The starting design was a 75-residue helical minibinder that laid its second and third helices against a LytR/AlgR family response regulator transcription factor from Flavobacterium gyeonganense. All structures and binding effects described here were computed, not measured.

Target sequence: MRKIFIKDGEKRYFIQLDEIYLIESLENYTRLFFQGTKALQRRSLRQWEEMLDQTIFFRINRTEIINIHYIQELNRTSAGKLEVKLKTGELLEVSNRQAVKLKNINRI

Starting binder: ENEEERLKELIKIMKKKLRRIAKNSKNADQLDIEANKAFMKILEKAEKEGFSKEDVKQIEQAFMEVFEKLEKKLQ

Helix 2 ran along the target's strand from K3 to K7 and reached its helical residues Q47, E50 and M51. Helix 3 covered the target's F5 and F14, with salt bridges on either side. Each mutant was compared with the reference, the best design up to that point, which began as this one.

E60I+F63L+E68A, all in helix 3, was expected to reduce affinity sharply. E60 had formed a salt bridge with the target's K3, F63 had rested against its F5 and F14, and E68 had only grazed its R12. The mutant could not be placed reliably, though losing both a charge pair and an aromatic ring is a plausible cause.

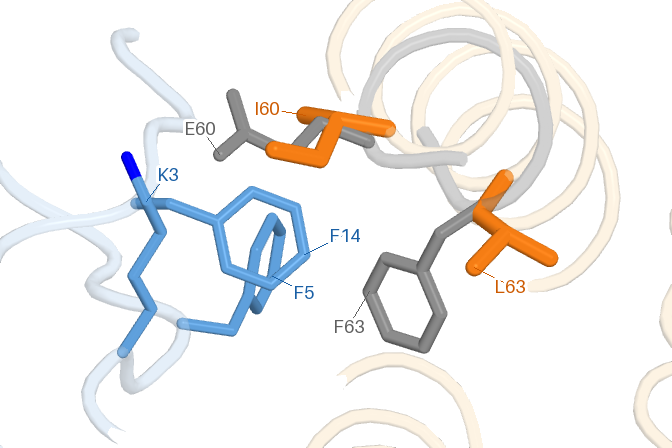
E60I and F63L near target K3, F5 and F14, with old side chains in gray, new ones in orange and target residues in blue. These views use one predicted model apiece and draw its polar contacts as dashes; only those that persist from model to model count as bonds in the text.

E60Q left predicted affinity about unchanged. Glutamine still lay against the target's K3 and F14 and exchanged the salt bridge for a hydrogen bond to K3, suggesting that a neutral polar group could serve here. The reference kept E60.

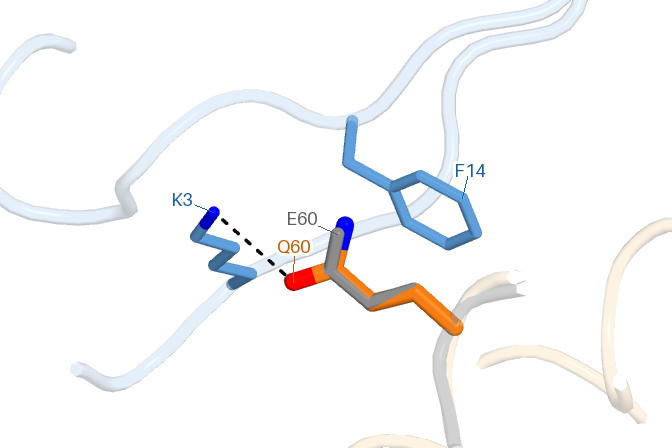
E60Q with target K3 and F14.

A large drop in affinity was predicted for N36Q+K37L+E68D. In helix 2, Q36 retained the asparagine's hydrogen bond to the backbone of target F5, while L37 touched the target's M51 but lost the lysine's salt bridge to E50. D68 gained a salt bridge to target R12, which evidently did not compensate. Binder F39 and M40 also slipped off target K3 and I4, respectively.

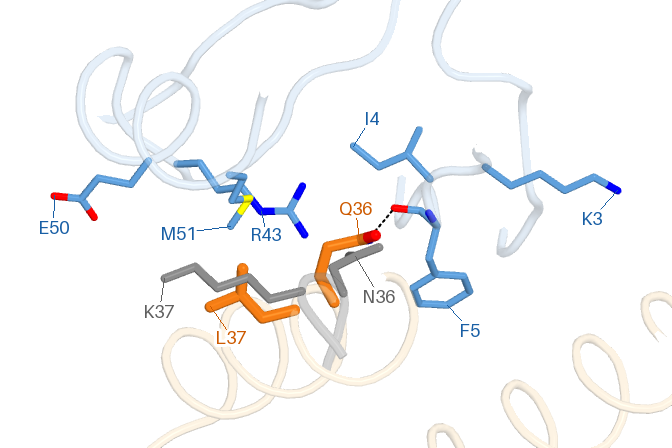
N36Q and K37L with target K3, I4, F5, R43, E50 and M51.

M40K+L43A+E71Q was expected to weaken binding greatly. In helix 2, M40 had nestled against the target's I4 and M51, and L43 against its K3, while E71 in helix 3 had paired with its K7 and R12. No trustworthy complex emerged, so the damage could not be divided among the added charge, the shortened side chain and the neutralized acid.

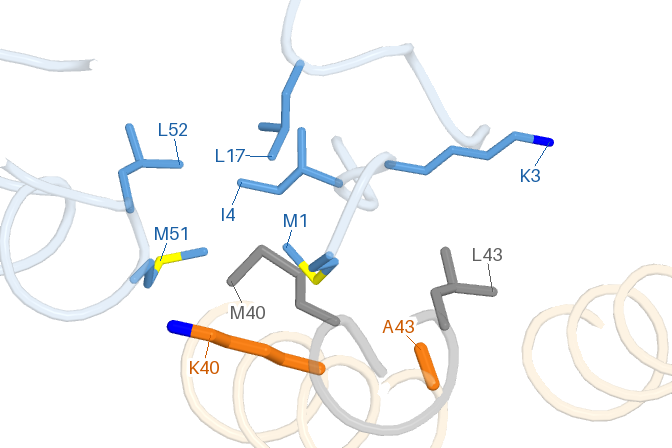
M40K and L43A with target M1, K3, I4, L17, M51 and L52.

With F39Y in helix 2, affinity was expected to fall. Phenylalanine had touched the target's K3 and F14, but tyrosine kept only F14, and binder M64 lost contact with target R12. The added hydroxyl may have nudged the ring out of a snug position.

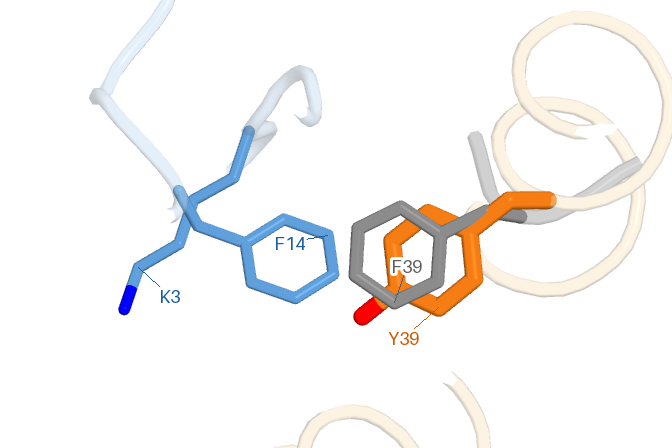
F39Y with target K3 and F14.

K37E was predicted to reduce affinity steeply. It replaced the salt bridge to the target's E50 with an acid facing an acid, and binder I33 came away from target Q47 and M51. Both leucine and glutamate at position 37 had kept contact with M51, so the positive charge was probably what they lacked.

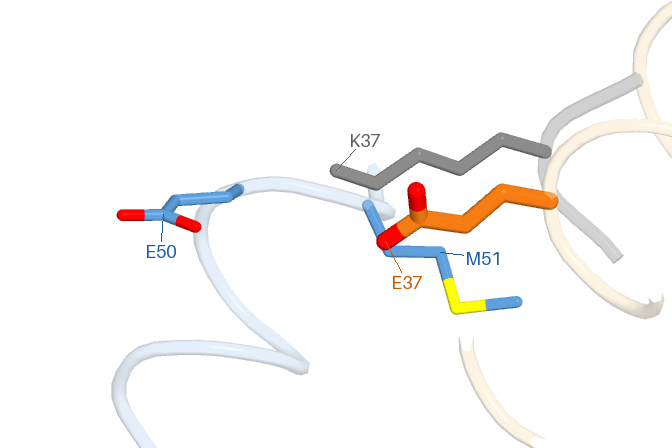
K37E with target E50 and M51.

Modelled affinity declined with E47K, also in helix 2. The glutamate had hydrogen-bonded to the backbone of the target's M1, which lysine merely brushed, and binder M40 lost contact with target I4. An acid likely suits this end of the target, where R2 and K3 supply positive charge.

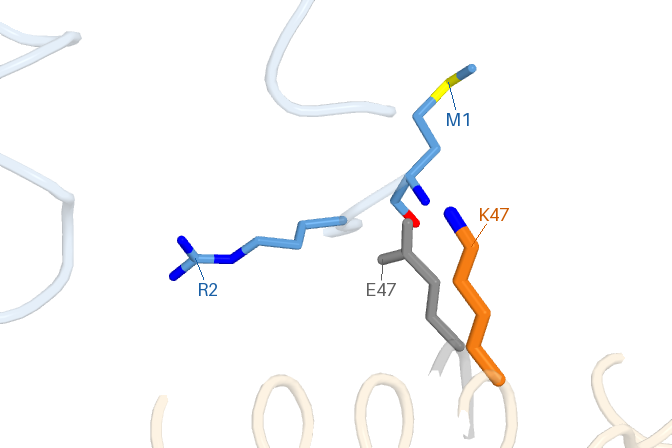
E47K with target M1 and R2.

For E60L+F63Y+M64Y, the expectation was a severe loss of affinity. The original residues had all touched the target's F14, with M64 also reaching its F5 and R12. The mutations removed the salt bridge to target K3 and added bulk to helix 3, but without a dependable model of the complex, the cause stayed uncertain.

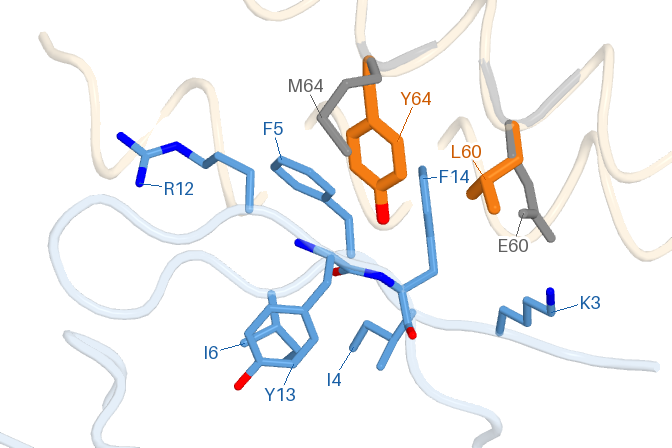
M64Y and E60L, laid onto the earlier design's pose, with target K3, I4, F5, I6, R12, Y13 and F14.

A28S+K53E+F67Y was expected to enhance affinity, and it became the reference. In helix 3, Y67 met the target's F5 and K7 as phenylalanine had, and E53 gave up a marginal contact with its M1. In helix 2, S28 sat at the edge of target K7, although later models showed a hydrogen bond between them. New hydroxyls near that lysine may have helped, but the contacts changed too little to explain the gain.

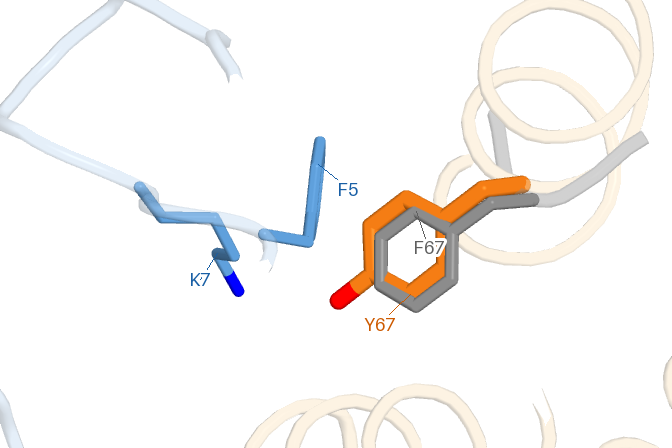
F67Y with target F5 and K7.

M40Q lowered predicted affinity. Glutamine traded methionine's nonpolar contacts with the target's I4 and M51 for a hydrogen bond to the backbone of its K3. The neighbours shifted too: binder L43 moved from target K3 to R2, F39 left K3, K37 left M51, and M64 reached Y13. The hydrogen bond apparently did not repay the lost packing.

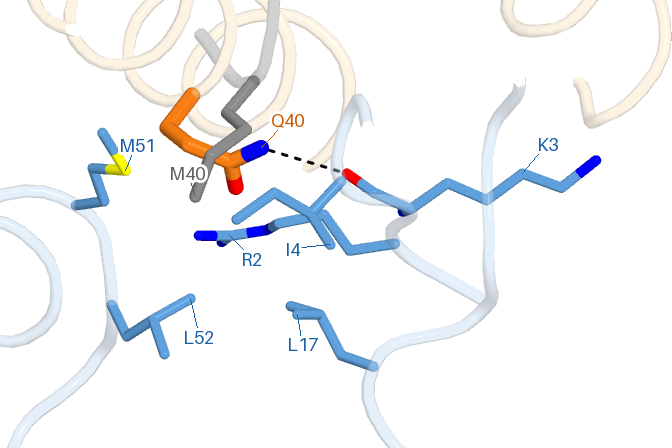
M40Q with target R2, K3, I4, L17, M51 and L52.

K16R+I33F+M40Q was expected to improve affinity, and all three mutations passed into the reference. Q40 made the same trade as before, so the gain depended on one or both of its companions. Position 16, in helix 1, stayed clear of the target. In helix 2, F33 lay across the target's Q47, E50 and M51, whereas isoleucine had touched R43, Q47 and M51. A broad ring covering this helix was the likelier contributor, though it was never tested alone.

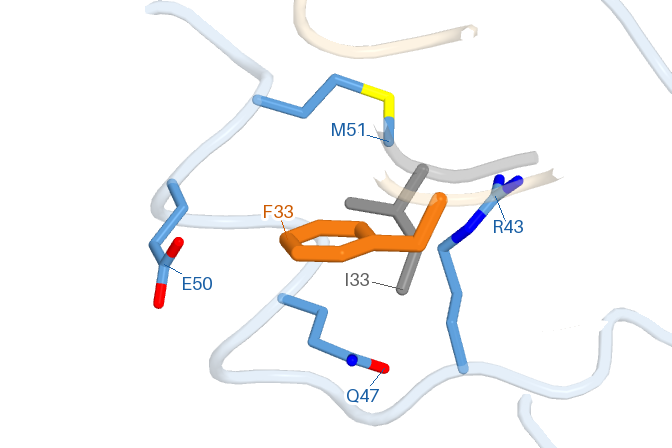
I33F with target R43, Q47, E50 and M51.

Weaker binding was predicted for D29Q+L43Y+E44Y, all in helix 2. Q29 replaced a salt bridge to the target's R42 with a hydrogen bond to its backbone. Y43 reached target K3 as well as R2, while Y44 lost the glutamate's faint contact with R2. Despite some gains elsewhere, hydrogen bonds from binder S28 to target K7 and from N36 to the F5 backbone disappeared, suggesting that the helix sat less well.

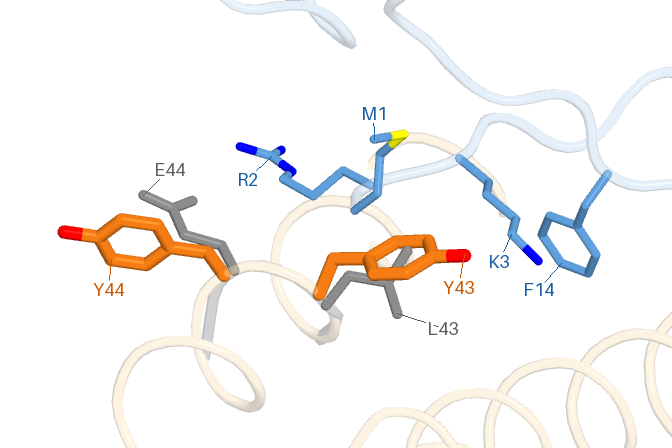
L43Y and E44Y with target M1, R2, K3 and F14.

N36D+E60K+E68D was expected to cut affinity drastically, and its position on the target was unresolved. Aspartate lacks the side-chain NH with which N36 may have bonded to the backbone of target F5, and K60 put a positive charge where E60 had paired with target K3. Either could have hurt, while D68 altered a position that had scarcely reached target R12.

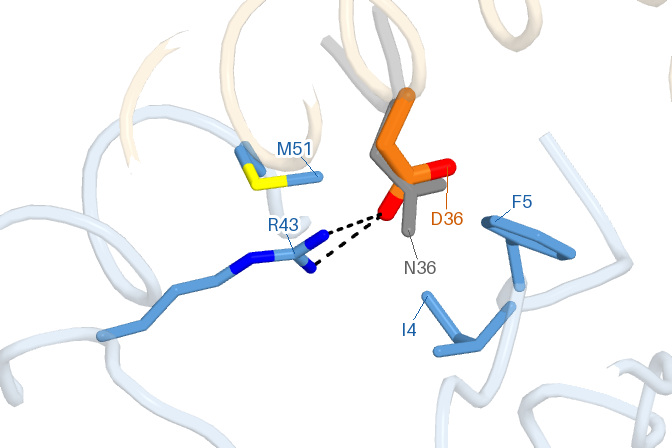
N36D with target I4, F5, R43 and M51.

M64K made little difference to expected affinity and was not kept. Lysine preserved methionine's contacts with the target's F5, R12 and F14, losing Y13, while binder E68 moved against R12. Its long hydrocarbon stem could apparently stand in for methionine.

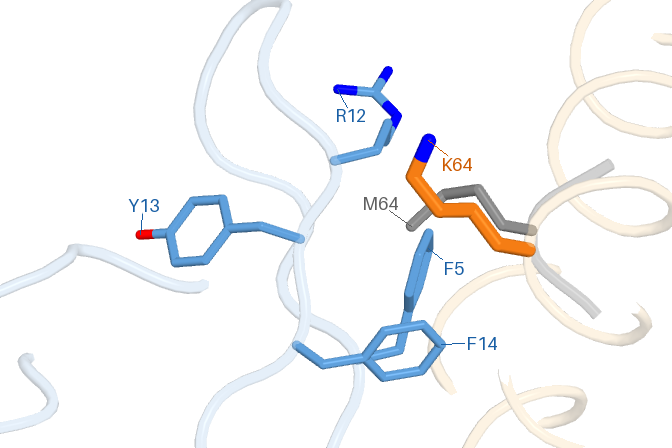
M64K with target F5, R12, Y13 and F14.

Affinity was expected to drop with S28N+L43H+E47K. N28 lost the serine's hydrogen bond to the target's K7, while H43 stayed against its R2 and added a hydrogen bond to the M1 backbone. K47 gave up the salt bridge that E47 by now made with target R2. This agreed with the earlier result for E47K alone, though the other mutations may have contributed.

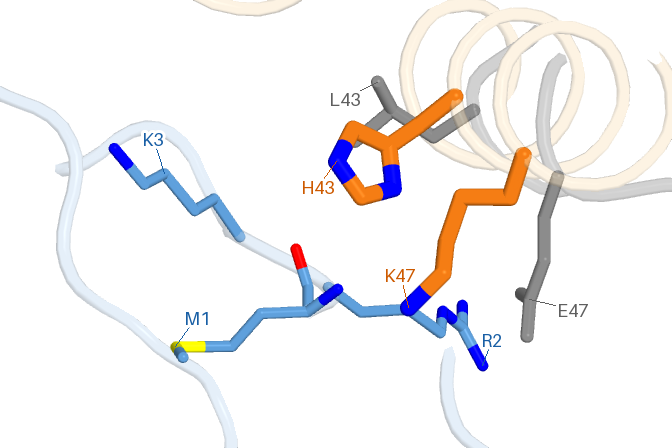
L43H and E47K with target M1, R2 and K3.

Q58E, in helix 3, was essentially neutral for predicted affinity. Neither side chain made lasting contact with the target, so the new charge had no evident partner. The reference kept Q58.

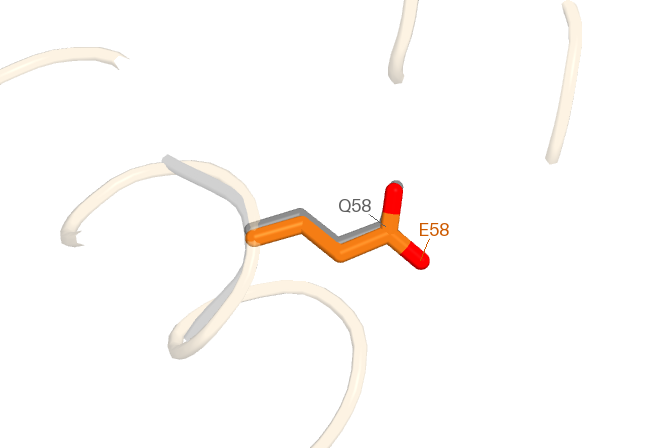
Q58E, with no target residue close enough to draw.

E44Y also left expected affinity about where it was and was set aside. Both residues only skimmed the target's R2. The predicted loss with D29Q+L43Y+E44Y therefore more likely arose at position 29 or 43.

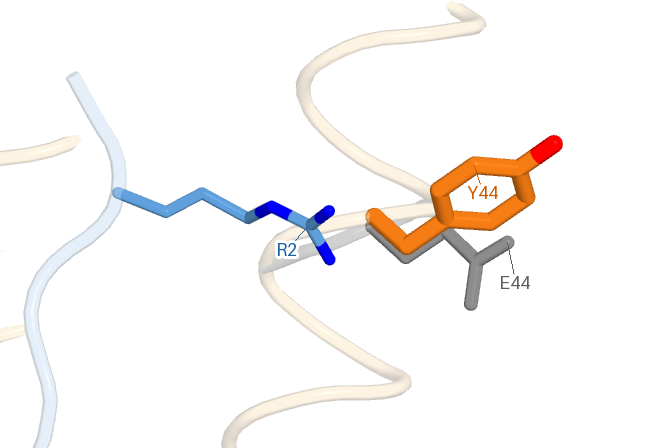
E44Y with target R2.

D32L+F39Q+E60L was expected to reduce affinity. In helix 2, L32 touched the target's F5 and K7 but lost the salt bridge to its R43, and L60 in helix 3 likewise lost the one to its K3. Q39 stayed against target F14 and hydrogen-bonded to the K3 backbone as binder Q40 let go of it. Nonpolar contact seemed a poor substitute for the charge pairs, though no single mutation could be blamed.

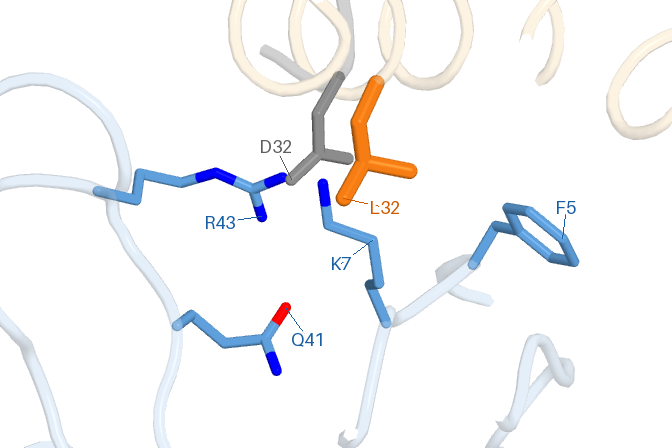
D32L with target F5, K7, Q41 and R43.

F63Y was expected to enhance affinity and joined the reference. Tyrosine kept the ring against the target's F5 and F14. Elsewhere, binder D29 gained a salt bridge to target K7 and M64 lost contact with Y13. The hydroxyl had no identified partner, so the benefit may have come from a subtle change in seating. This mutation had also been part of E60L+F63Y+M64Y, a reminder that a combination can hide a useful change.

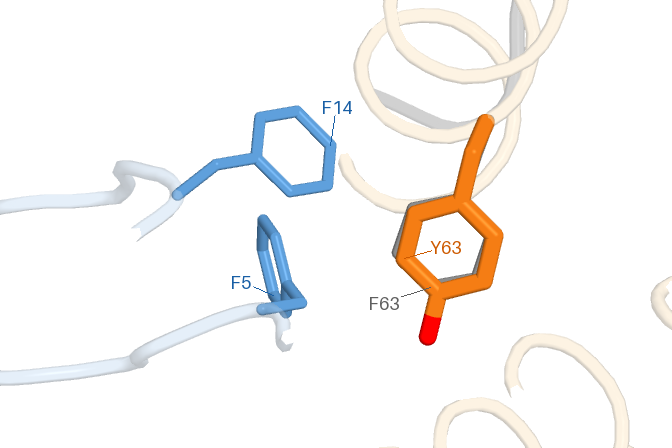
F63Y with target F5 and F14.

That mutant was the best design overall, carrying K16R+A28S+I33F+M40Q+K53E+F63Y+F67Y. Its interface was modelled with confidence, and its predicted affinity was far above that of the starting design.

Final binder: ENEEERLKELIKIMKRKLRRIAKNSKNSDQLDFEANKAFQKILEKAEKEGFSEEDVKQIEQAYMEVYEKLEKKLQ

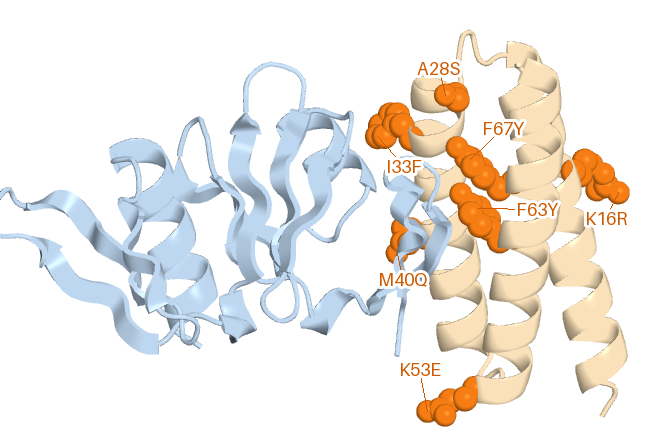
The final complex, with the target in pale blue, the binder in pale orange and side chains that differ from the start as orange spheres.

For this target, the predictions favored aromatic cover for F5 and F14, supplied by phenylalanine at binder position 39 and tyrosines at 63 and 67, beside a long, flexible side chain at 64. They also favored a design with phenylalanine at 33 against the target's helix. Binder N36 and Q40 hydrogen-bonded to the target's strand backbone, although Q40 appeared in an improved design only alongside K16R+I33F.

Around that core, the favored designs matched the target's charges. Acids at binder positions 29, 32, 47, 60 and 71 faced its lysines and arginines, with glutamine tolerated at 60, and binder K37 paired with target E50. The predictions argued against reversing the charge at 37 or 47, putting tyrosine at 39, or stripping several salt bridges at once, while the substitutions at the peripheral positions 44 and 58 offered little.